Researcher: The target is a HEAT repeat domain-containing protein from a Candidatus Bathyarchaeota archaeon.

Target sequence: MEKWQEELLELIRNNQFREVVNRAVKIAKETGRYDEVARFLIGAGSGAGCRDEESAIMLIQEAEKIARDATVRDLARRAITVIRS

Starting nanobody: QVQLVESGGGLVQAGGSLRLSCAASGSTLSIYRMGWYRQAPGKERELVAAIKLFSDKTYYADSVKGRFTISRDNAKNTVYLQMNSLKPEDTAVYYCAASDVMSGTDYWGQGTQVTVSS

Modeller: All structures and binding outcomes here are computed, not measured.

Researcher: Numbering each chain sequentially, with the starting nanobody as the reference, what does Lys52Gln in its CDR2 do?

Modeller: Lys52 hydrogen-bonds to the backbone of target Ile83 and Ser85. Predicted binding is greatly reduced, and the mutant has no reliable placement on the target. A positive charge probably suits this spot, where the target's last helix ends and exposes backbone carbonyls.

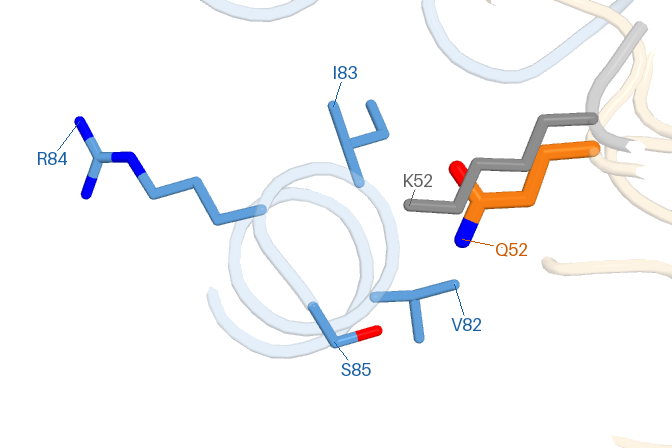
Lys52Gln near target Val82 to Ser85, with the old side chain gray, the new one orange and target residues blue. In every panel, a dashed line is a polar contact in that particular model; the text goes by what most predictions agree on, which may be fewer bonds.

Researcher: What about Ser30Arg in CDR1 together with Val101Met in CDR3?

Modeller: Ser30 rests against target Gly43, and Val101 against target Ser46 and Ala79. The pair is strongly disfavored by the calculation. No trustworthy bound arrangement emerges. Either longer side chain might crowd the target's helices, but their effects cannot be separated.

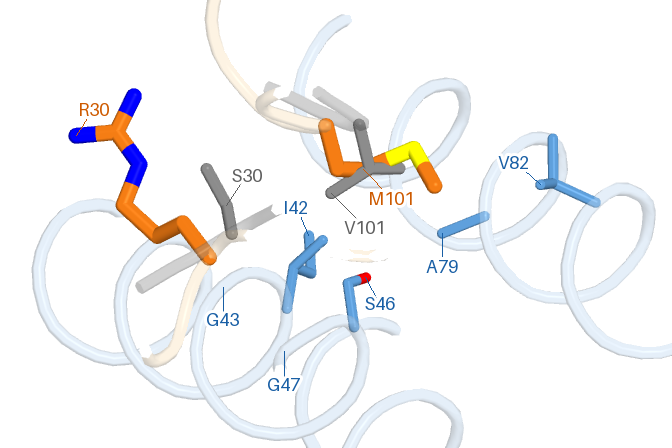
Ser30Arg and Val101Met with target Gly43, Ser46, Ala79 and Val82.

Researcher: And Val101Ile with Met102Leu?

Modeller: Beside Val101's site on target Ser46 and Ala79, the binder's Met102 touches target Arg39, Ile42, Gly43 and Leu75. Predicted affinity increases, making this the reference. Ile101 adds target Val82, while Leu102 keeps only Ile42 and Gly43. Binder Tyr32 gains target Ser46, and framework Arg72 no longer sits near the like-charged target Arg51. Fuller packing and less repulsion may both help, though neither mutation can take sole credit.

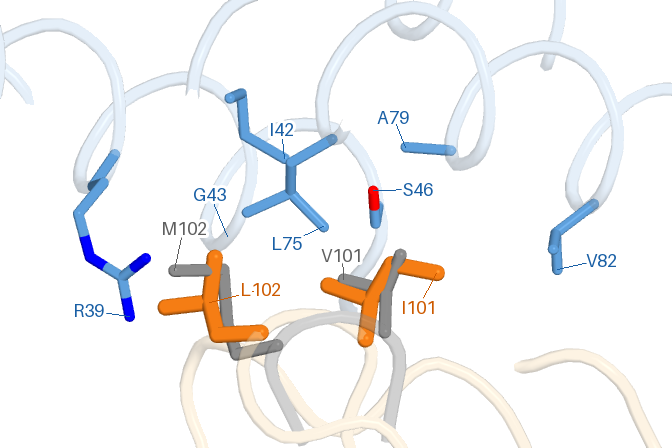
Val101Ile and Met102Leu with target Ile42, Gly43, Ser46, Ala79 and Val82.

Researcher: How does Leu29Ser in CDR1 fare?

Modeller: Leu29 lies against target Leu9 and Phe40. This mutant is expected to be a weaker binder. Serine only grazes target Gly43, Ala44 and Gly47, and seems too short and polar to cover the hydrophobic patch.

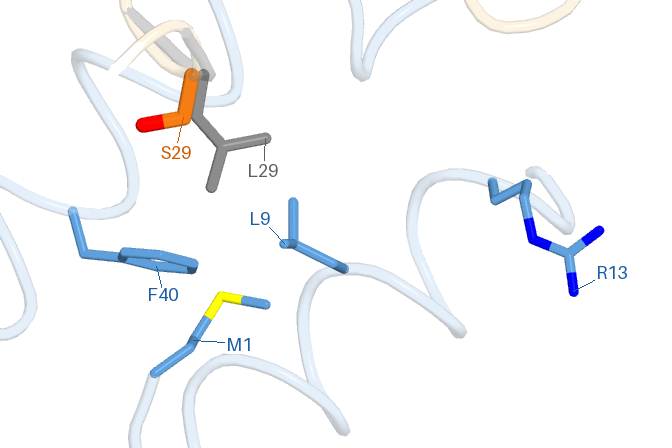
Leu29Ser with target Leu9 and Phe40.

Researcher: What happens with Leu102Ser?

Modeller: Leu102 covers target Ile42 and Gly43. The modelled interface deteriorates sharply. Serine merely brushes target Leu75, binder Leu29 loses target Leu9, and binder Arg72 again approaches target Arg51. Losing nonpolar bulk here may unsettle the wider interface.

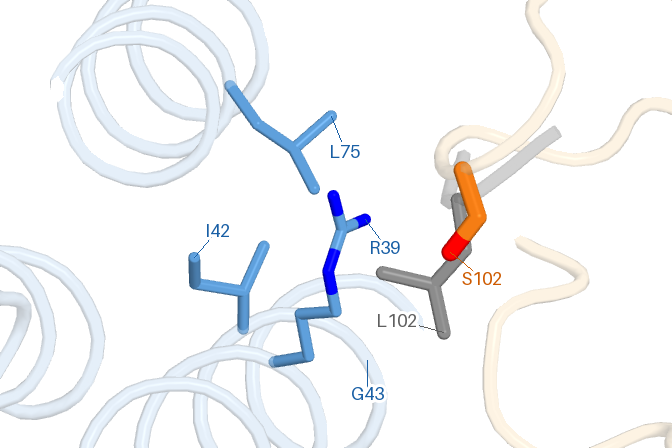
Leu102Ser with target Ile42, Gly43 and Leu75.

Researcher: What does Ile101Leu do?

Modeller: Ile101 sits among target Ser46, Ala79 and Val82. Predicted affinity decreases substantially. Leucine has the same partners, and binder Leu102 even gains target Leu75, so the contacts do not explain it. Isoleucine's branching next to the backbone may fit better.

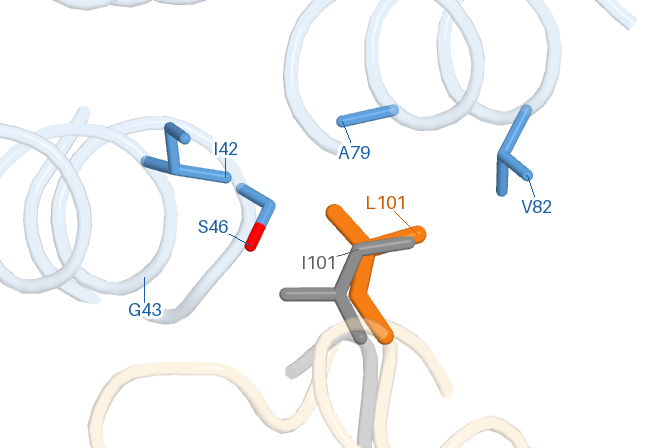
Ile101Leu with target Ser46, Ala79 and Val82.

Researcher: And Ile101Leu combined with Phe54Met in CDR2?

Modeller: Phe54 touches target Glu53 and Ile83, and Ile101 has the partners just described. Predicted binding is reduced relative to the reference. Met54 meets target Ser46, Asp52, Glu53 and Ala56, Leu101 keeps isoleucine's contacts, and binder Tyr32 loses target Ser46. The setback is smaller than with Ile101Leu alone, so methionine may partly compensate.

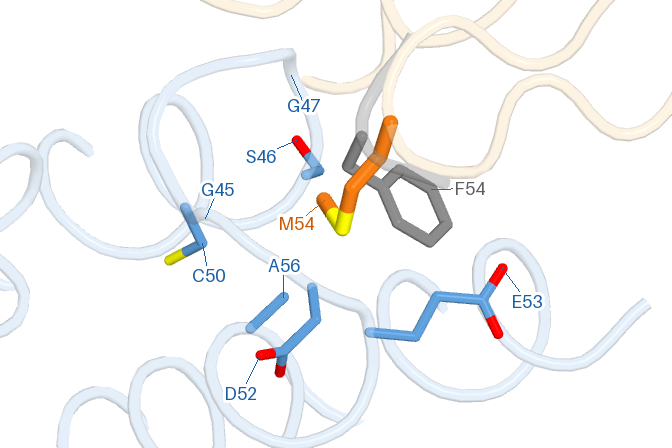
Phe54Met with target Ser46, Asp52, Glu53 and Ala56.

Researcher: What about Phe54Ile alone?

Modeller: This replaces the same ring on target Glu53 and Ile83. The modelled interface improves, and the mutant becomes the reference. Ile54 contacts target Ser46, Asp52 and Glu53. That glutamate also gains a salt bridge with binder Lys52, plus a hydrogen bond and packing with binder Ser55. Isoleucine may let the loop settle more closely.

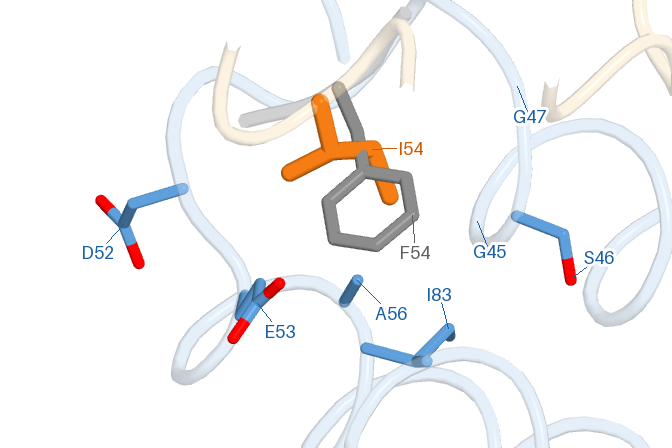
Phe54Ile with target Ser46, Asp52, Glu53 and Ile83.

Researcher: How does Leu102Ser behave in this reference?

Modeller: Leu102 still lies on target Ile42 and Gly43. The mutation is disfavored by the calculation. Serine makes only a glancing contact with Gly43, again suggesting that this surface needs a larger, nonpolar partner.

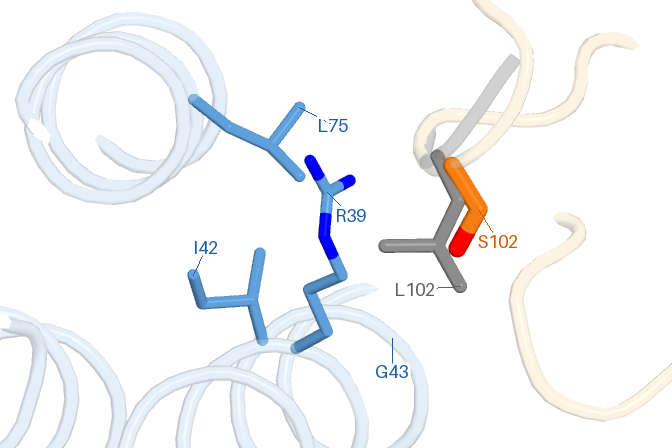
Leu102Ser with target Arg39, Ile42 and Gly43.

Researcher: What happens with Leu29Tyr?

Modeller: Leu29 now touches only target Leu9. The mutant is expected to be a stronger binder and takes over as the reference. Tyrosine spreads across target Met1, Leu9, Phe40, Gly43 and Ala44. That coverage apparently outweighs losing the salt bridge and hydrogen bond to target Glu53, along with binder Leu102's contact with target Ile42.

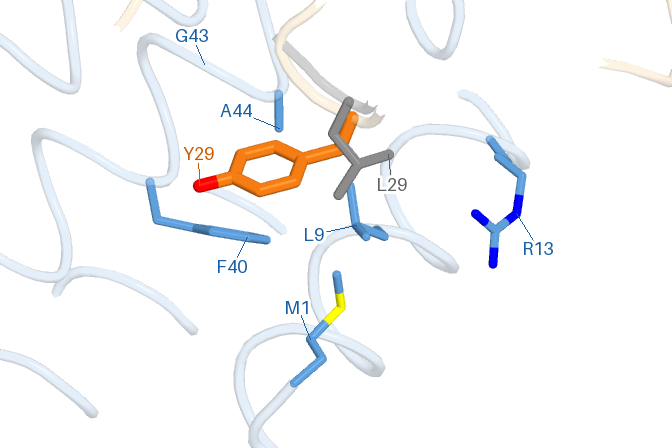
Leu29Tyr with target Met1, Leu9, Phe40, Gly43 and Ala44.

Researcher: And Tyr29Trp?

Modeller: Tyr29 spans that whole patch. With tryptophan, predicted affinity decreases. It keeps target Phe40, Gly43 and Ala44 but loses Met1 and Leu9, perhaps because the bulkier ring cannot lie the same way.

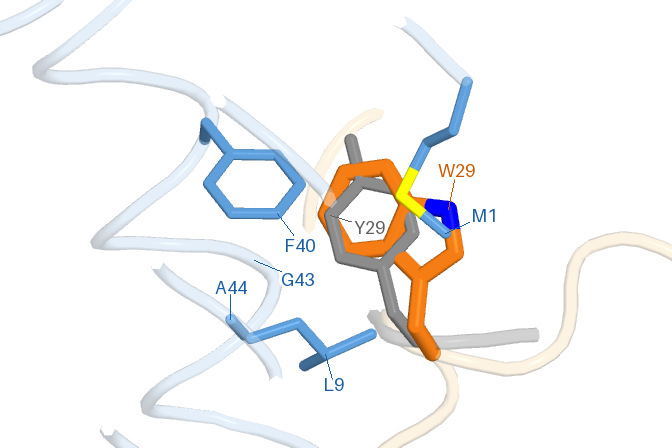
Tyr29Trp with target Met1, Leu9 and Phe40.

Researcher: What does Gly104Asp in CDR3 do?

Modeller: Gly104 has no consistent contact with the target. Predicted binding is essentially unchanged, so the reference stays. Aspartate finds no lasting partner either. Binder Leu102 gains packing and a backbone hydrogen bond with target Arg39, without evident benefit.

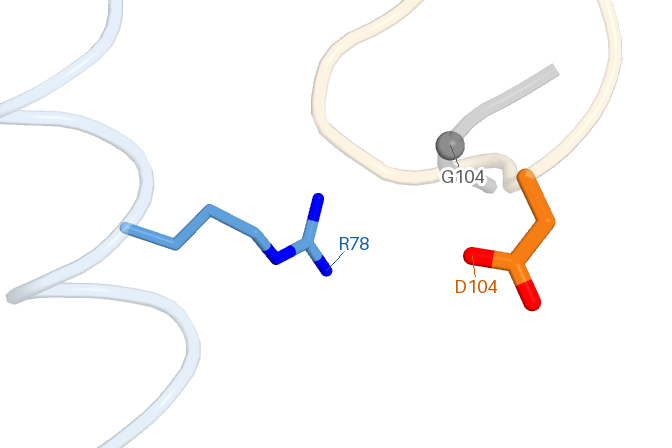
Gly104Asp with target Arg78.

Researcher: And Gly104Ser?

Modeller: This replaces the same unengaged glycine. It is neither favored nor disfavored by the calculation, and is not kept. Serine also stays free, while binder Ile101 gains target Ile42 and binder Ile54 loses target Ile83, which it touches in the reference. Position 104 appears peripheral.

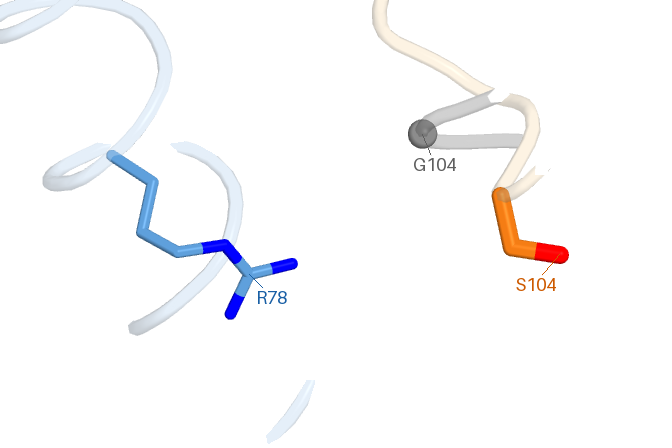
Gly104Ser with target Arg78.

Researcher: How does Lys52Arg fare?

Modeller: Lys52 now hydrogen-bonds to the backbone of target Val82, Ile83 and Ser85. Predicted affinity holds about level, and lysine stays. Arginine bonds to the Val82 backbone and to Ser85; binder Leu102 regains target Ile42, and binder Ile54 loses target Ile83. Given the glutamine result, a long, positively charged donor seems to be what matters.

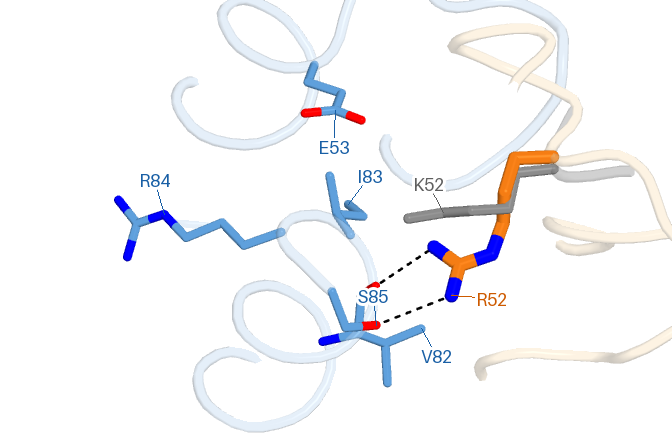
Lys52Arg with target Glu53, Val82, Ile83 and Ser85.

Researcher: What about Ile101Leu in the current reference?

Modeller: Ile101 still meets target Ser46, Ala79 and Val82. Predicted binding is reduced. Leucine again keeps those partners, so the cause may be side-chain shape.

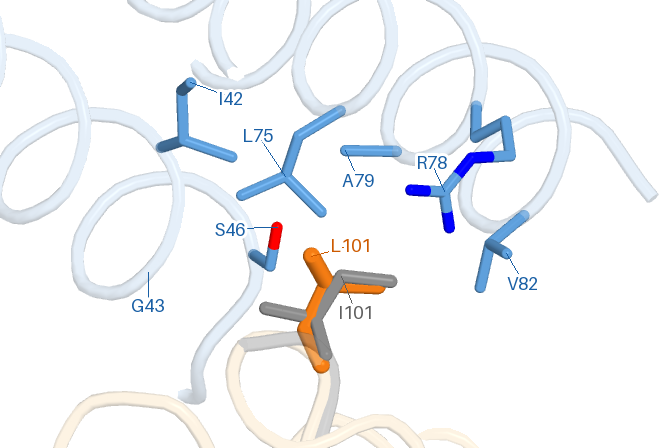
Ile101Leu with target Ile42, Ser46, Ala79 and Val82.

Researcher: And Ile54Tyr?

Modeller: Ile54 touches target Ser46, Asp52, Glu53 and Ile83. Predicted binding is about the same, so isoleucine remains. Tyrosine lies against target Ser46, Glu53, Ala56 and Ile83, forms a backbone-to-backbone hydrogen bond with Asp52, and bonds to the Ile83 backbone. However, binder Lys52 loses its bonds to target Val82 and Ile83, and binder Ser55 leaves target Glu53. The gains and losses plausibly cancel.

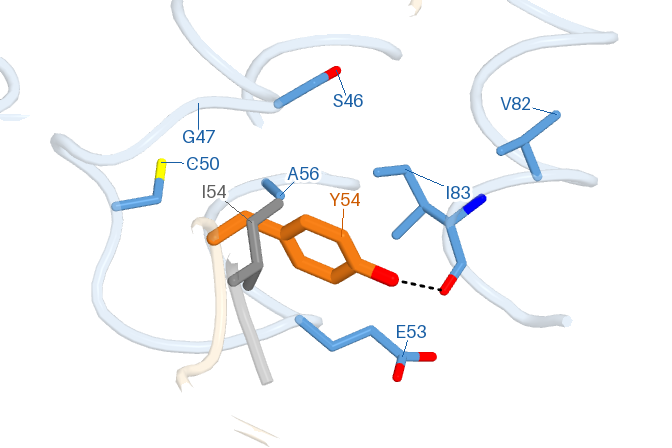
Ile54Tyr with target Ser46, Glu53, Ala56 and Ile83.

Researcher: Which design is best overall?

Modeller: The one carrying Leu29Tyr, Phe54Ile, Val101Ile and Met102Leu. It is expected to be a much stronger binder than the starting nanobody, and its interface is predicted with confidence.

Final sequence: QVQLVESGGGLVQAGGSLRLSCAASGSTYSIYRMGWYRQAPGKERELVAAIKLISDKTYYADSVKGRFTISRDNAKNTVYLQMNSLKPEDTAVYYCAASDILSGTDYWGQGTQVTVSS

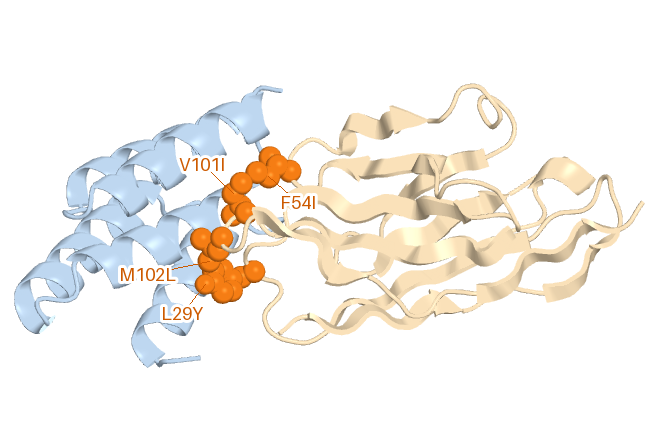
The final complex, with the target pale blue, the binder pale orange and side chains that differ from the start as orange spheres.

Researcher: What does this target want from a binder?

Modeller: The predictions favor well-fitted hydrophobic packing beside a charged anchor. On the binder, that means tyrosine at 29 over the target's Leu9 and Phe40 patch, isoleucine at 101 against target Ser46, Ala79 and Val82, and a nonpolar residue such as leucine at 102 over target Gly43. Lysine or arginine at 52 hydrogen-bonds to the target's C-terminal end, while isoleucine or tyrosine at 54 suits the surface around target Glu53.

They disfavor serine at 29 or 102, tryptophan at 29, glutamine at 52, leucine at 101, and Ser30Arg combined with Val101Met. Position 104 tolerates aspartate or serine, with no predicted gain from either.